# A nanobody against a sigma-70 region 4 domain

The binder covers a largely helical surface where leucines and aromatic side chains lie among charged residues. This surface belongs to an RNA polymerase sigma factor 70 region 4 type 2 domain-containing protein from Sphingobacterium. All structures and binding effects described here are computed predictions, not measurements.

Target sequence: MLLDIAIEHDEFSYKELSDQLDGLLARLPIKTRAIFIMSREDDLSYKQIAKKMNLSIKSVEYHISKVLNKLRKAL

Starting nanobody: QVQLVESGGGLVQAGGSLRLSCAASRSTSSPLLMGWYRQAPGKQRELVADIIGGDVINYADSVKGRFTIARDNAKNTAYLQMNSLKPEDTAVYYCNALLYSGGWRRLWGQGTQVTVSS

Backbone model:
Amino acid sequence: MLLDIAIEHDEFSYKELSDQLDGLLARLPIKTRAIFIMSREDDLSYKQIAKKMNLSIKSVEYHISKVLNKLRKAL
Amino acid sequence: QVQLVESGGGLVQAGGSLRLSCAASRSTSSPLLMGWYRQAPGKQRELVADIIGGDVINYADSVKGRFTIARDNAKNTAYLQMNSLKPEDTAVYYCNALLYSGGWRRLWGQGTQVTVSS
């Protein structure tokens, strides 16, 4: 009962944060978002992403840093 | 399922040090953010420190210069080094993490007691 209330509140707060952060991702340039998703969902290293996207490792690092800095500002 | 495993709390004299650890126990993807909040009796939970990625760090003003947050990305573990501890630092410290894996997830640890005696 108390546990159910705590879980429900966490899920509601999580939903609002999730919606805000989904909006952040949706506003990223397509290339930046793709690089971010590869790093998070496909568990690819920056070197592997660079190879797949035909980019330098520094370019991949730049795209990821843009996402992380936007996350910092939104959080 | 991903869970957070906290350790490192305890009783310490004022001026002493403690190191808190927080490991994400069952994730194949690294948390984007790891950090700590604390809650003293009768007070609201407050941010202590967090880290996004490897080095995008935020500290509460009350702990700047005394606490240092870091993470070991290979172990999905964050560490909070707490130096020059004061009785005012006495609280339950809660680890938290933000993940993106099939969507956003925010996780909280169960908390670890830190007690600073004079």

Numbering is sequential along each chain, with no antibody scheme. Each variant is made from, and compared with, the best design so far.

At the start, binder Leu32 in CDR1 lies against target Phe36 and Arg40. In CDR2, Asp50 forms a salt bridge with target Arg72. In CDR3, Tyr100 covers target Leu25, Phe36, Ile37 and Glu41, while Trp104 rests on target Leu21, Leu25 and Leu71 and hydrogen-bonds to Asp22.

## CDR3 and the target helix around Leu21

With L98Y, G102W and W104L, predicted binding is greatly reduced. No reliable complex emerges. Leucine plausibly cannot replace the broad ring and hydrogen-bond donor of binder Trp104, but the two enlarged side chains could also be responsible.

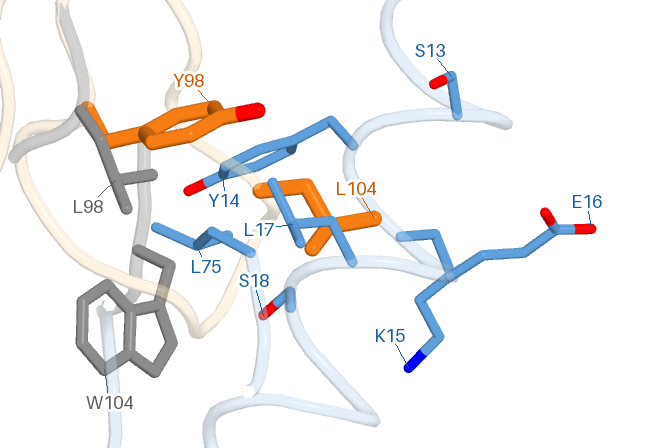
W104L and L98Y overlaid on the earlier pose near target Tyr14, Leu17 and Ser18, with old side chains gray, new ones orange and target residues blue. Dashes in these pictures mark polar contacts in a single prediction; the text counts only contacts that most of the models share.

The combination S30Y, G54L and R106F improves predicted binding. Binder Phe106 settles against target Tyr14, Leu17 and Ser18, where arginine made only glancing contact. Tyr30 keeps the backbone hydrogen bond to target Arg40, and Leu54 finds no lasting partner. Binder Val56 also gains a backbone hydrogen bond to target Arg72. No mutation can be credited individually, and all three are carried forward.

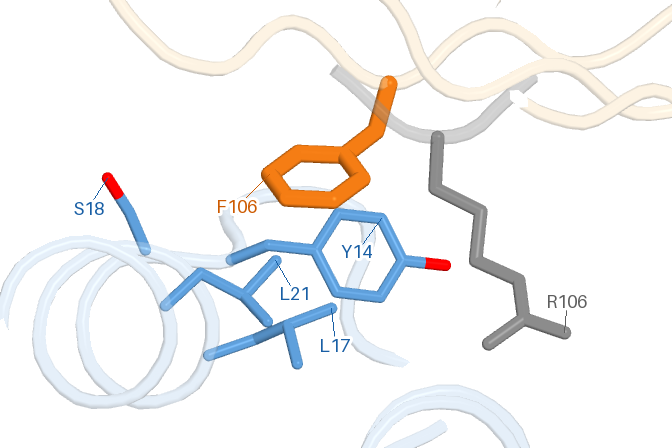
R106F beside target Tyr14, Leu17, Ser18 and Leu21.

## CDR2, CDR1 and the region around target Arg72

Predicted binding is improved by I52D, V56T and G103I together. Binder Asp52 gives up isoleucine's contact with target Leu71 but forms a salt bridge with Arg72, a plausible source of the gain. Thr56 retains the backbone hydrogen bond to Arg72, while Ile103 makes no stable contact. The binder repositions, bringing its Leu32, Leu33 and Leu54 against target Leu68, Arg72 and Glu61, respectively. All three mutations are kept.

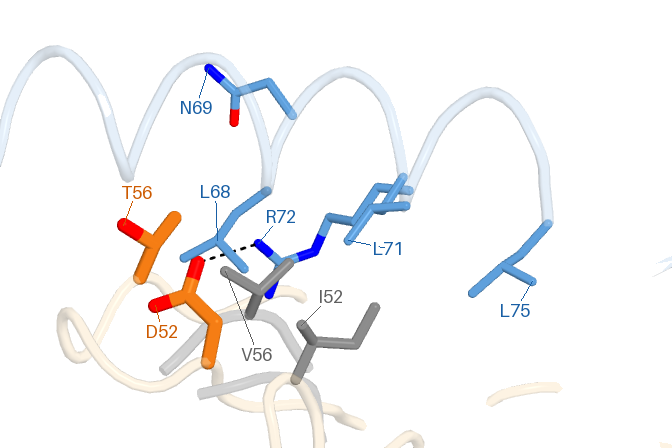
I52D and V56T near target Leu68, Leu71 and Arg72.

The variant with L33E, T56E and N58D has greatly reduced predicted binding. All three binder positions previously touched target Arg72, though Asn58 only lightly, and the complex can no longer be placed reliably. With binder Asp50 and Asp52 already pairing with that arginine, further carboxylates may repel one another.

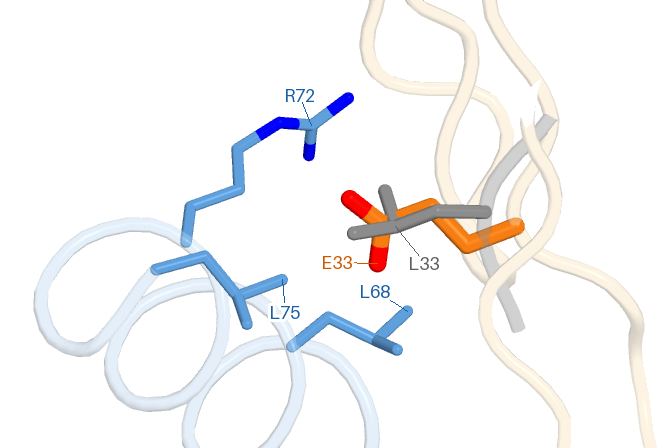
L33E overlaid on the earlier pose near target Leu68, Arg72 and Leu75.

When G53M, G102S and R105Y are combined, predicted binding is reduced. Binder Met53 reaches target Tyr46 and Leu68, Ser102 hydrogen-bonds to target Glu41, and Tyr105 stays clear of the target. However, the binder moves, and its Tyr100 loses a hydrogen bond to Glu41. The new contacts may come at the expense of a better existing fit.

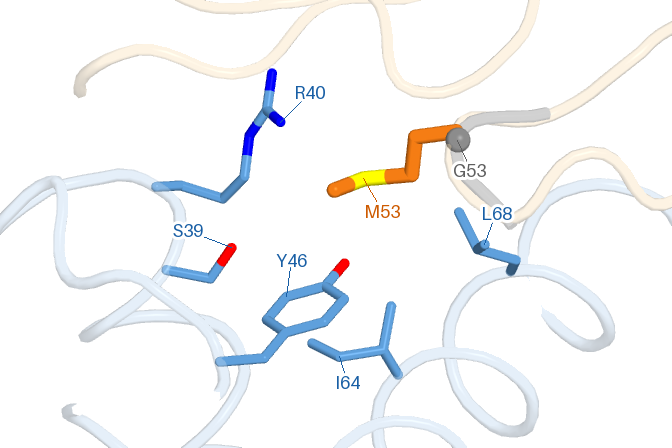
G53M near target Tyr46, Ile64 and Leu68.

L32E, D52P and F106K together greatly reduce predicted binding. The variant has no dependable bound model. It puts charge at two nonpolar binder positions and removes the Asp52 salt bridge to target Arg72, and these effects cannot be separated.

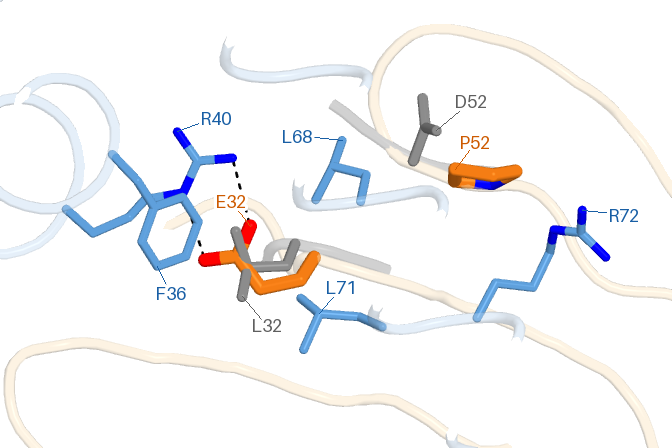
L32E and D52P near target Phe36, Arg40, Leu68 and Arg72.

## Positions along CDR3 and CDR1

R105M leaves predicted binding essentially unchanged. Neither side chain at this CDR3 position engages the target consistently, which probably explains the tolerance. The mutation is not retained.

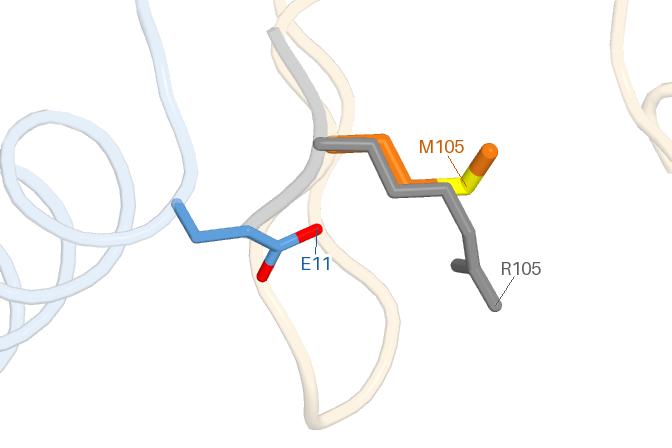
R105M with target Glu11.

For L33H alone, predicted binding is sharply reduced. Binder Leu33 lay against target Arg72, whereas histidine contacts target Leu3 in an altered binding position. The salt bridge from binder Asp50 to Arg72 disappears, as do the contacts of binder Leu32 and Asp52 with target Leu68. Leucine therefore seems to support the surrounding interface, perhaps by resting on the arginine's hydrocarbon stem.

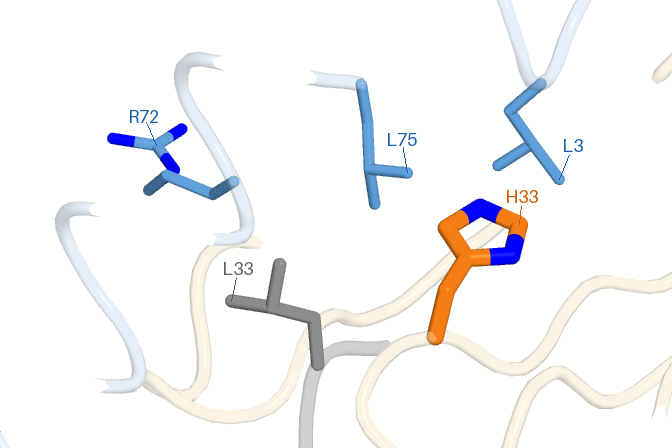
L33H near target Leu3, Arg72 and Leu75.

The single mutation L98F greatly reduces predicted binding. Binder Leu98 only grazed target Leu21, Leu71 and Leu75, yet phenylalanine leaves no credible docked structure. Since both residues are hydrophobic, the likely problem is too little room for a rigid ring, consistent with the earlier variant containing L98Y.

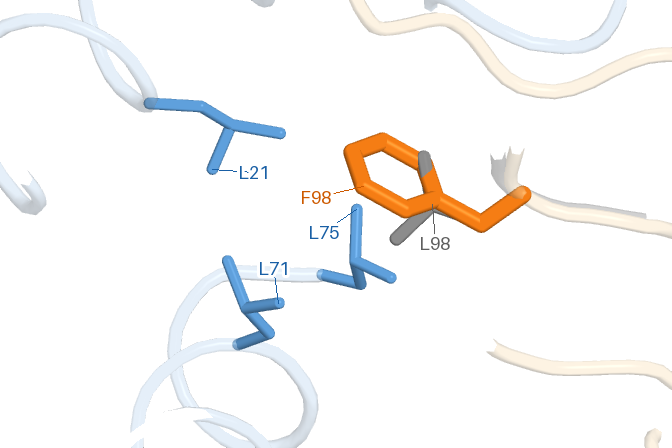
L98F overlaid on the earlier pose near target Leu21, Leu71 and Leu75.

With L32E, L33E and D52E, predicted binding is again greatly reduced. The binding position becomes uncertain. Binder position 52 keeps its charge on a longer side chain, while the two CDR1 leucines become acidic. Nearby target arginines apparently do not compensate for the lost nonpolar surface.

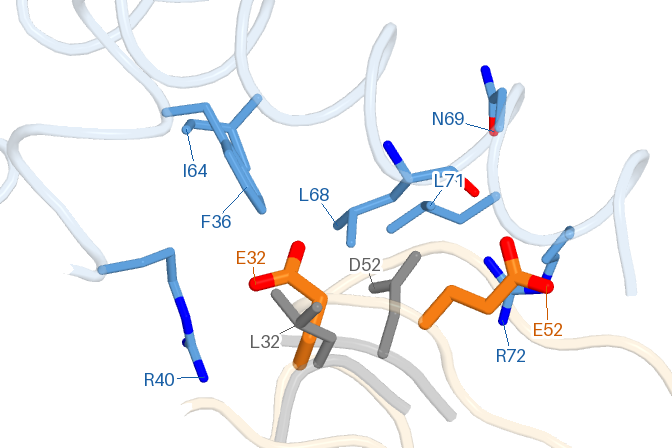
D52E and L32E overlaid on the earlier pose near target Phe36, Arg40, Leu68 and Arg72.

## Binder position 106 and the other loop contacts

Restoring three starting residues through Y30S, D52I and F106R reduces predicted binding. Binder Ser30 keeps the backbone bond to target Arg40, but Ile52 trades the Arg72 salt bridge for contact with target Leu71. Arg106 touches target Tyr14 without covering Leu17 and Leu21. The contacts gained earlier by binder Leu32, Leu33 and Leu54 are also lost.

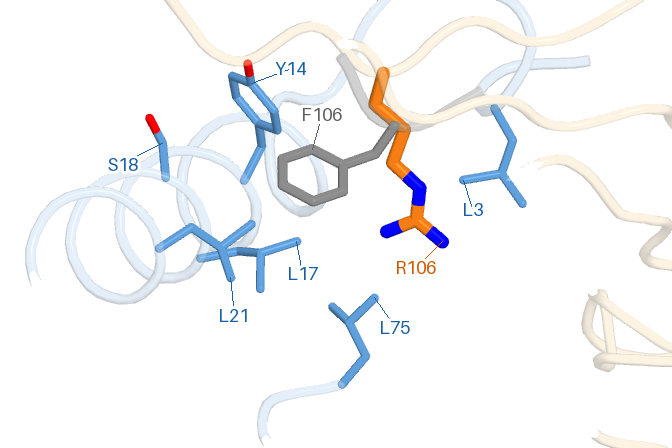
F106R near target Tyr14, Leu17 and Leu21.

Predicted binding is greatly reduced with Y100W, G102N and F106T. Binder Trp100 still covers target Leu25, Phe36 and Arg40, but lacks tyrosine's hydrogen bonds to Arg40 and Glu41. Asn102 only brushes Glu41, and Thr106 makes scant contact with target Tyr14 and Leu17. The missing hydrogen bonds may contribute, although their effect is not isolated.

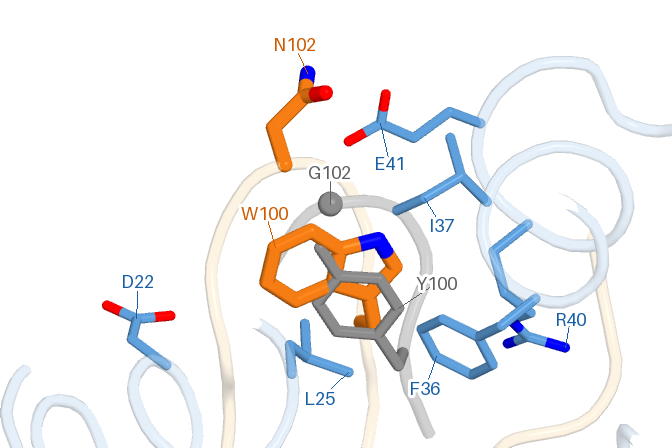
Y100W and G102N near target Leu25, Phe36, Arg40 and Glu41.

On its own, F106R improves predicted binding. Binder Arg106 contacts target Leu75, leaving the Tyr14, Leu17 and Leu21 patch that phenylalanine covered. Binder Leu98 gains contact with target Leu71, Tyr100 regains target Ile37, and Trp104 recovers its backbone hydrogen bond to target Tyr14. The flexible arginine may let CDR3 seat better, and it is carried forward.

This result suggests that the earlier gain with R106F came from S30Y or G54L, though the background has since changed. It also points to Y30S, D52I or both as the cost in the triple reversion.

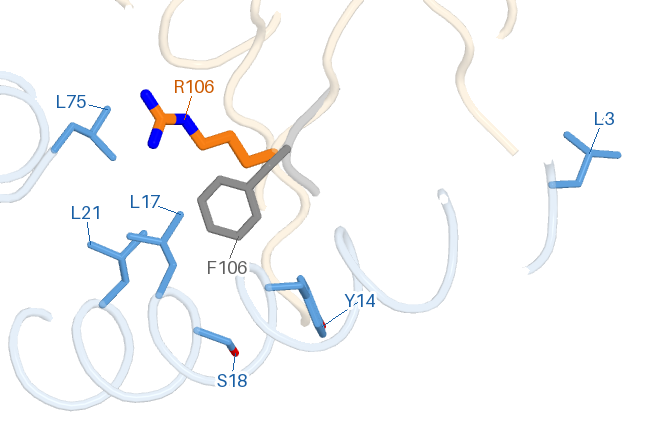
F106R among target Tyr14, Leu17, Leu21 and Leu75.

## Binder positions 54 and 32 around target Leu68

D52I, L54D and T56V in combination greatly reduce predicted binding. Binder Leu54 had come to span target Tyr46, Glu61, Ile64, Ser65 and Leu68, whereas aspartate holds none of these contacts. An acid is probably ill suited to a partly nonpolar patch bordered by glutamate. The salt bridge and backbone hydrogen bond from binder positions 52 and 56 to target Arg72 also vanish, so the cause may be shared.

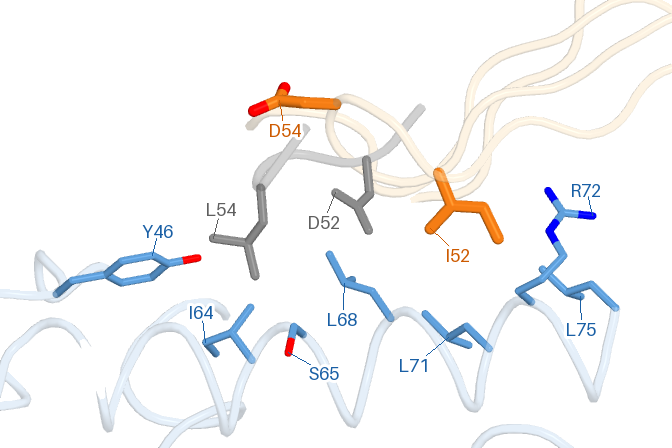
D52I and L54D near target Tyr46, Ile64, Leu68 and Arg72.

For L32G, L98R and G102A, predicted binding is severely reduced. No trustworthy complex is obtained. Glycine removes the binder side chain that contacted target Phe36, Arg40 and Leu68, while arginine brings bulk and charge beside target Leu21 and Leu71. Either could account for the result.

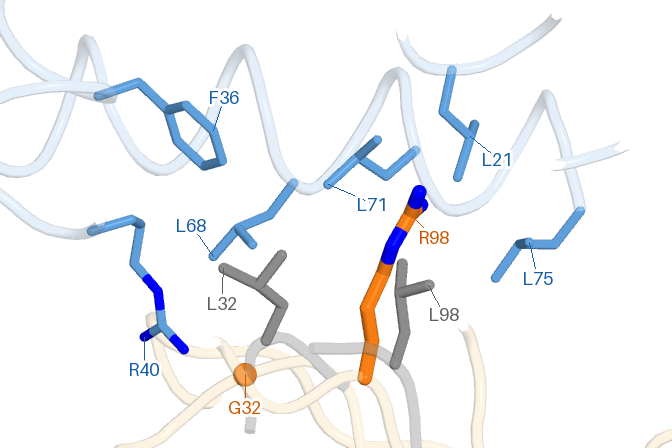
L98R and L32G overlaid on the earlier pose near target Leu21, Phe36, Leu68 and Leu71.

L32Y by itself reduces predicted binding. Tyrosine touches the same target residues as leucine, but binder Tyr30 loses its backbone bond to target Arg40, and binder Tyr100 leaves target Leu25 and Phe36. Despite new contacts from binder Leu98 and Trp104, the larger ring appears to displace its neighbours.

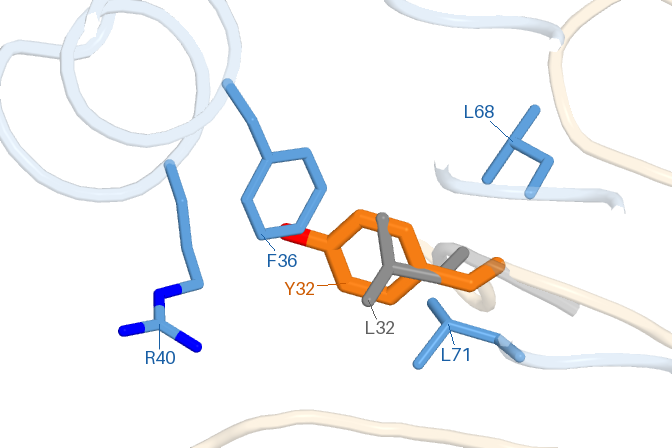
L32Y near target Phe36, Arg40, Leu68 and Leu71.

With L32E, L54M and W104Q, predicted binding is greatly reduced. The bound arrangement cannot be modelled reliably. Methionine is a fairly conservative replacement, so the likelier causes are the polar residues replacing binder Leu32 and Trp104 against the target's hydrophobic surface.

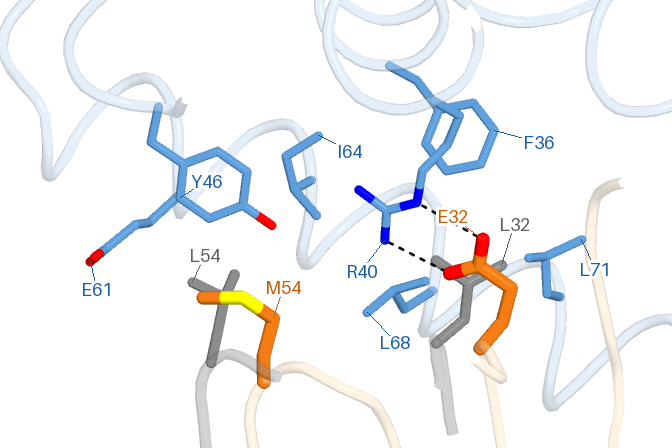
L54M and L32E near target Phe36, Tyr46, Ile64 and Leu68.

## The interface as a whole

The best design overall carries S30Y, I52D, G54L, V56T and G103I, with its original Arg106 restored. Its predicted binding is greatly improved over the start, and its interface is modelled with confidence.

Final nanobody: QVQLVESGGGLVQAGGSLRLSCAASRSTSYPLLMGWYRQAPGKQRELVADIDGLDTINYADSVKGRFTIARDNAKNTAYLQMNSLKPEDTAVYYCNALLYSGIWRRLWGQGTQVTVSS

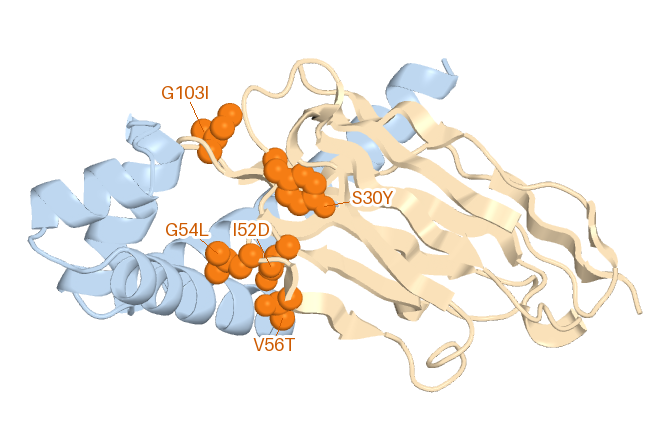
The final complex, with the target pale blue, the binder pale orange and side chains that differ from the start as orange spheres.

The predictions favor nonpolar contact across the target's helices, secured by a few polar bonds. In CDR3, binder Trp104 covers target Leu21, Leu25 and Leu71 and bonds to Asp22, while Tyr100 covers target Phe36 and Ile37 and bonds to Arg40 and Glu41. Both were replaced only alongside other mutations, so their importance is inferred.

Single mutations support leucine at binder positions 32, 33 and 98, and arginine over phenylalanine at 106. Combined variants favor leucine at 54, facing target Tyr46 and Ile64, and an arrangement around target Arg72 with salt bridges from binder Asp50 and Asp52 and a backbone bond from Thr56.

The predictions disfavor the rings tried at binder positions 32, 33 and 98, and combinations that put charge in place of interface leucines or crowd more acids around Arg72. Added contacts appear to help only when the existing ones stay well seated.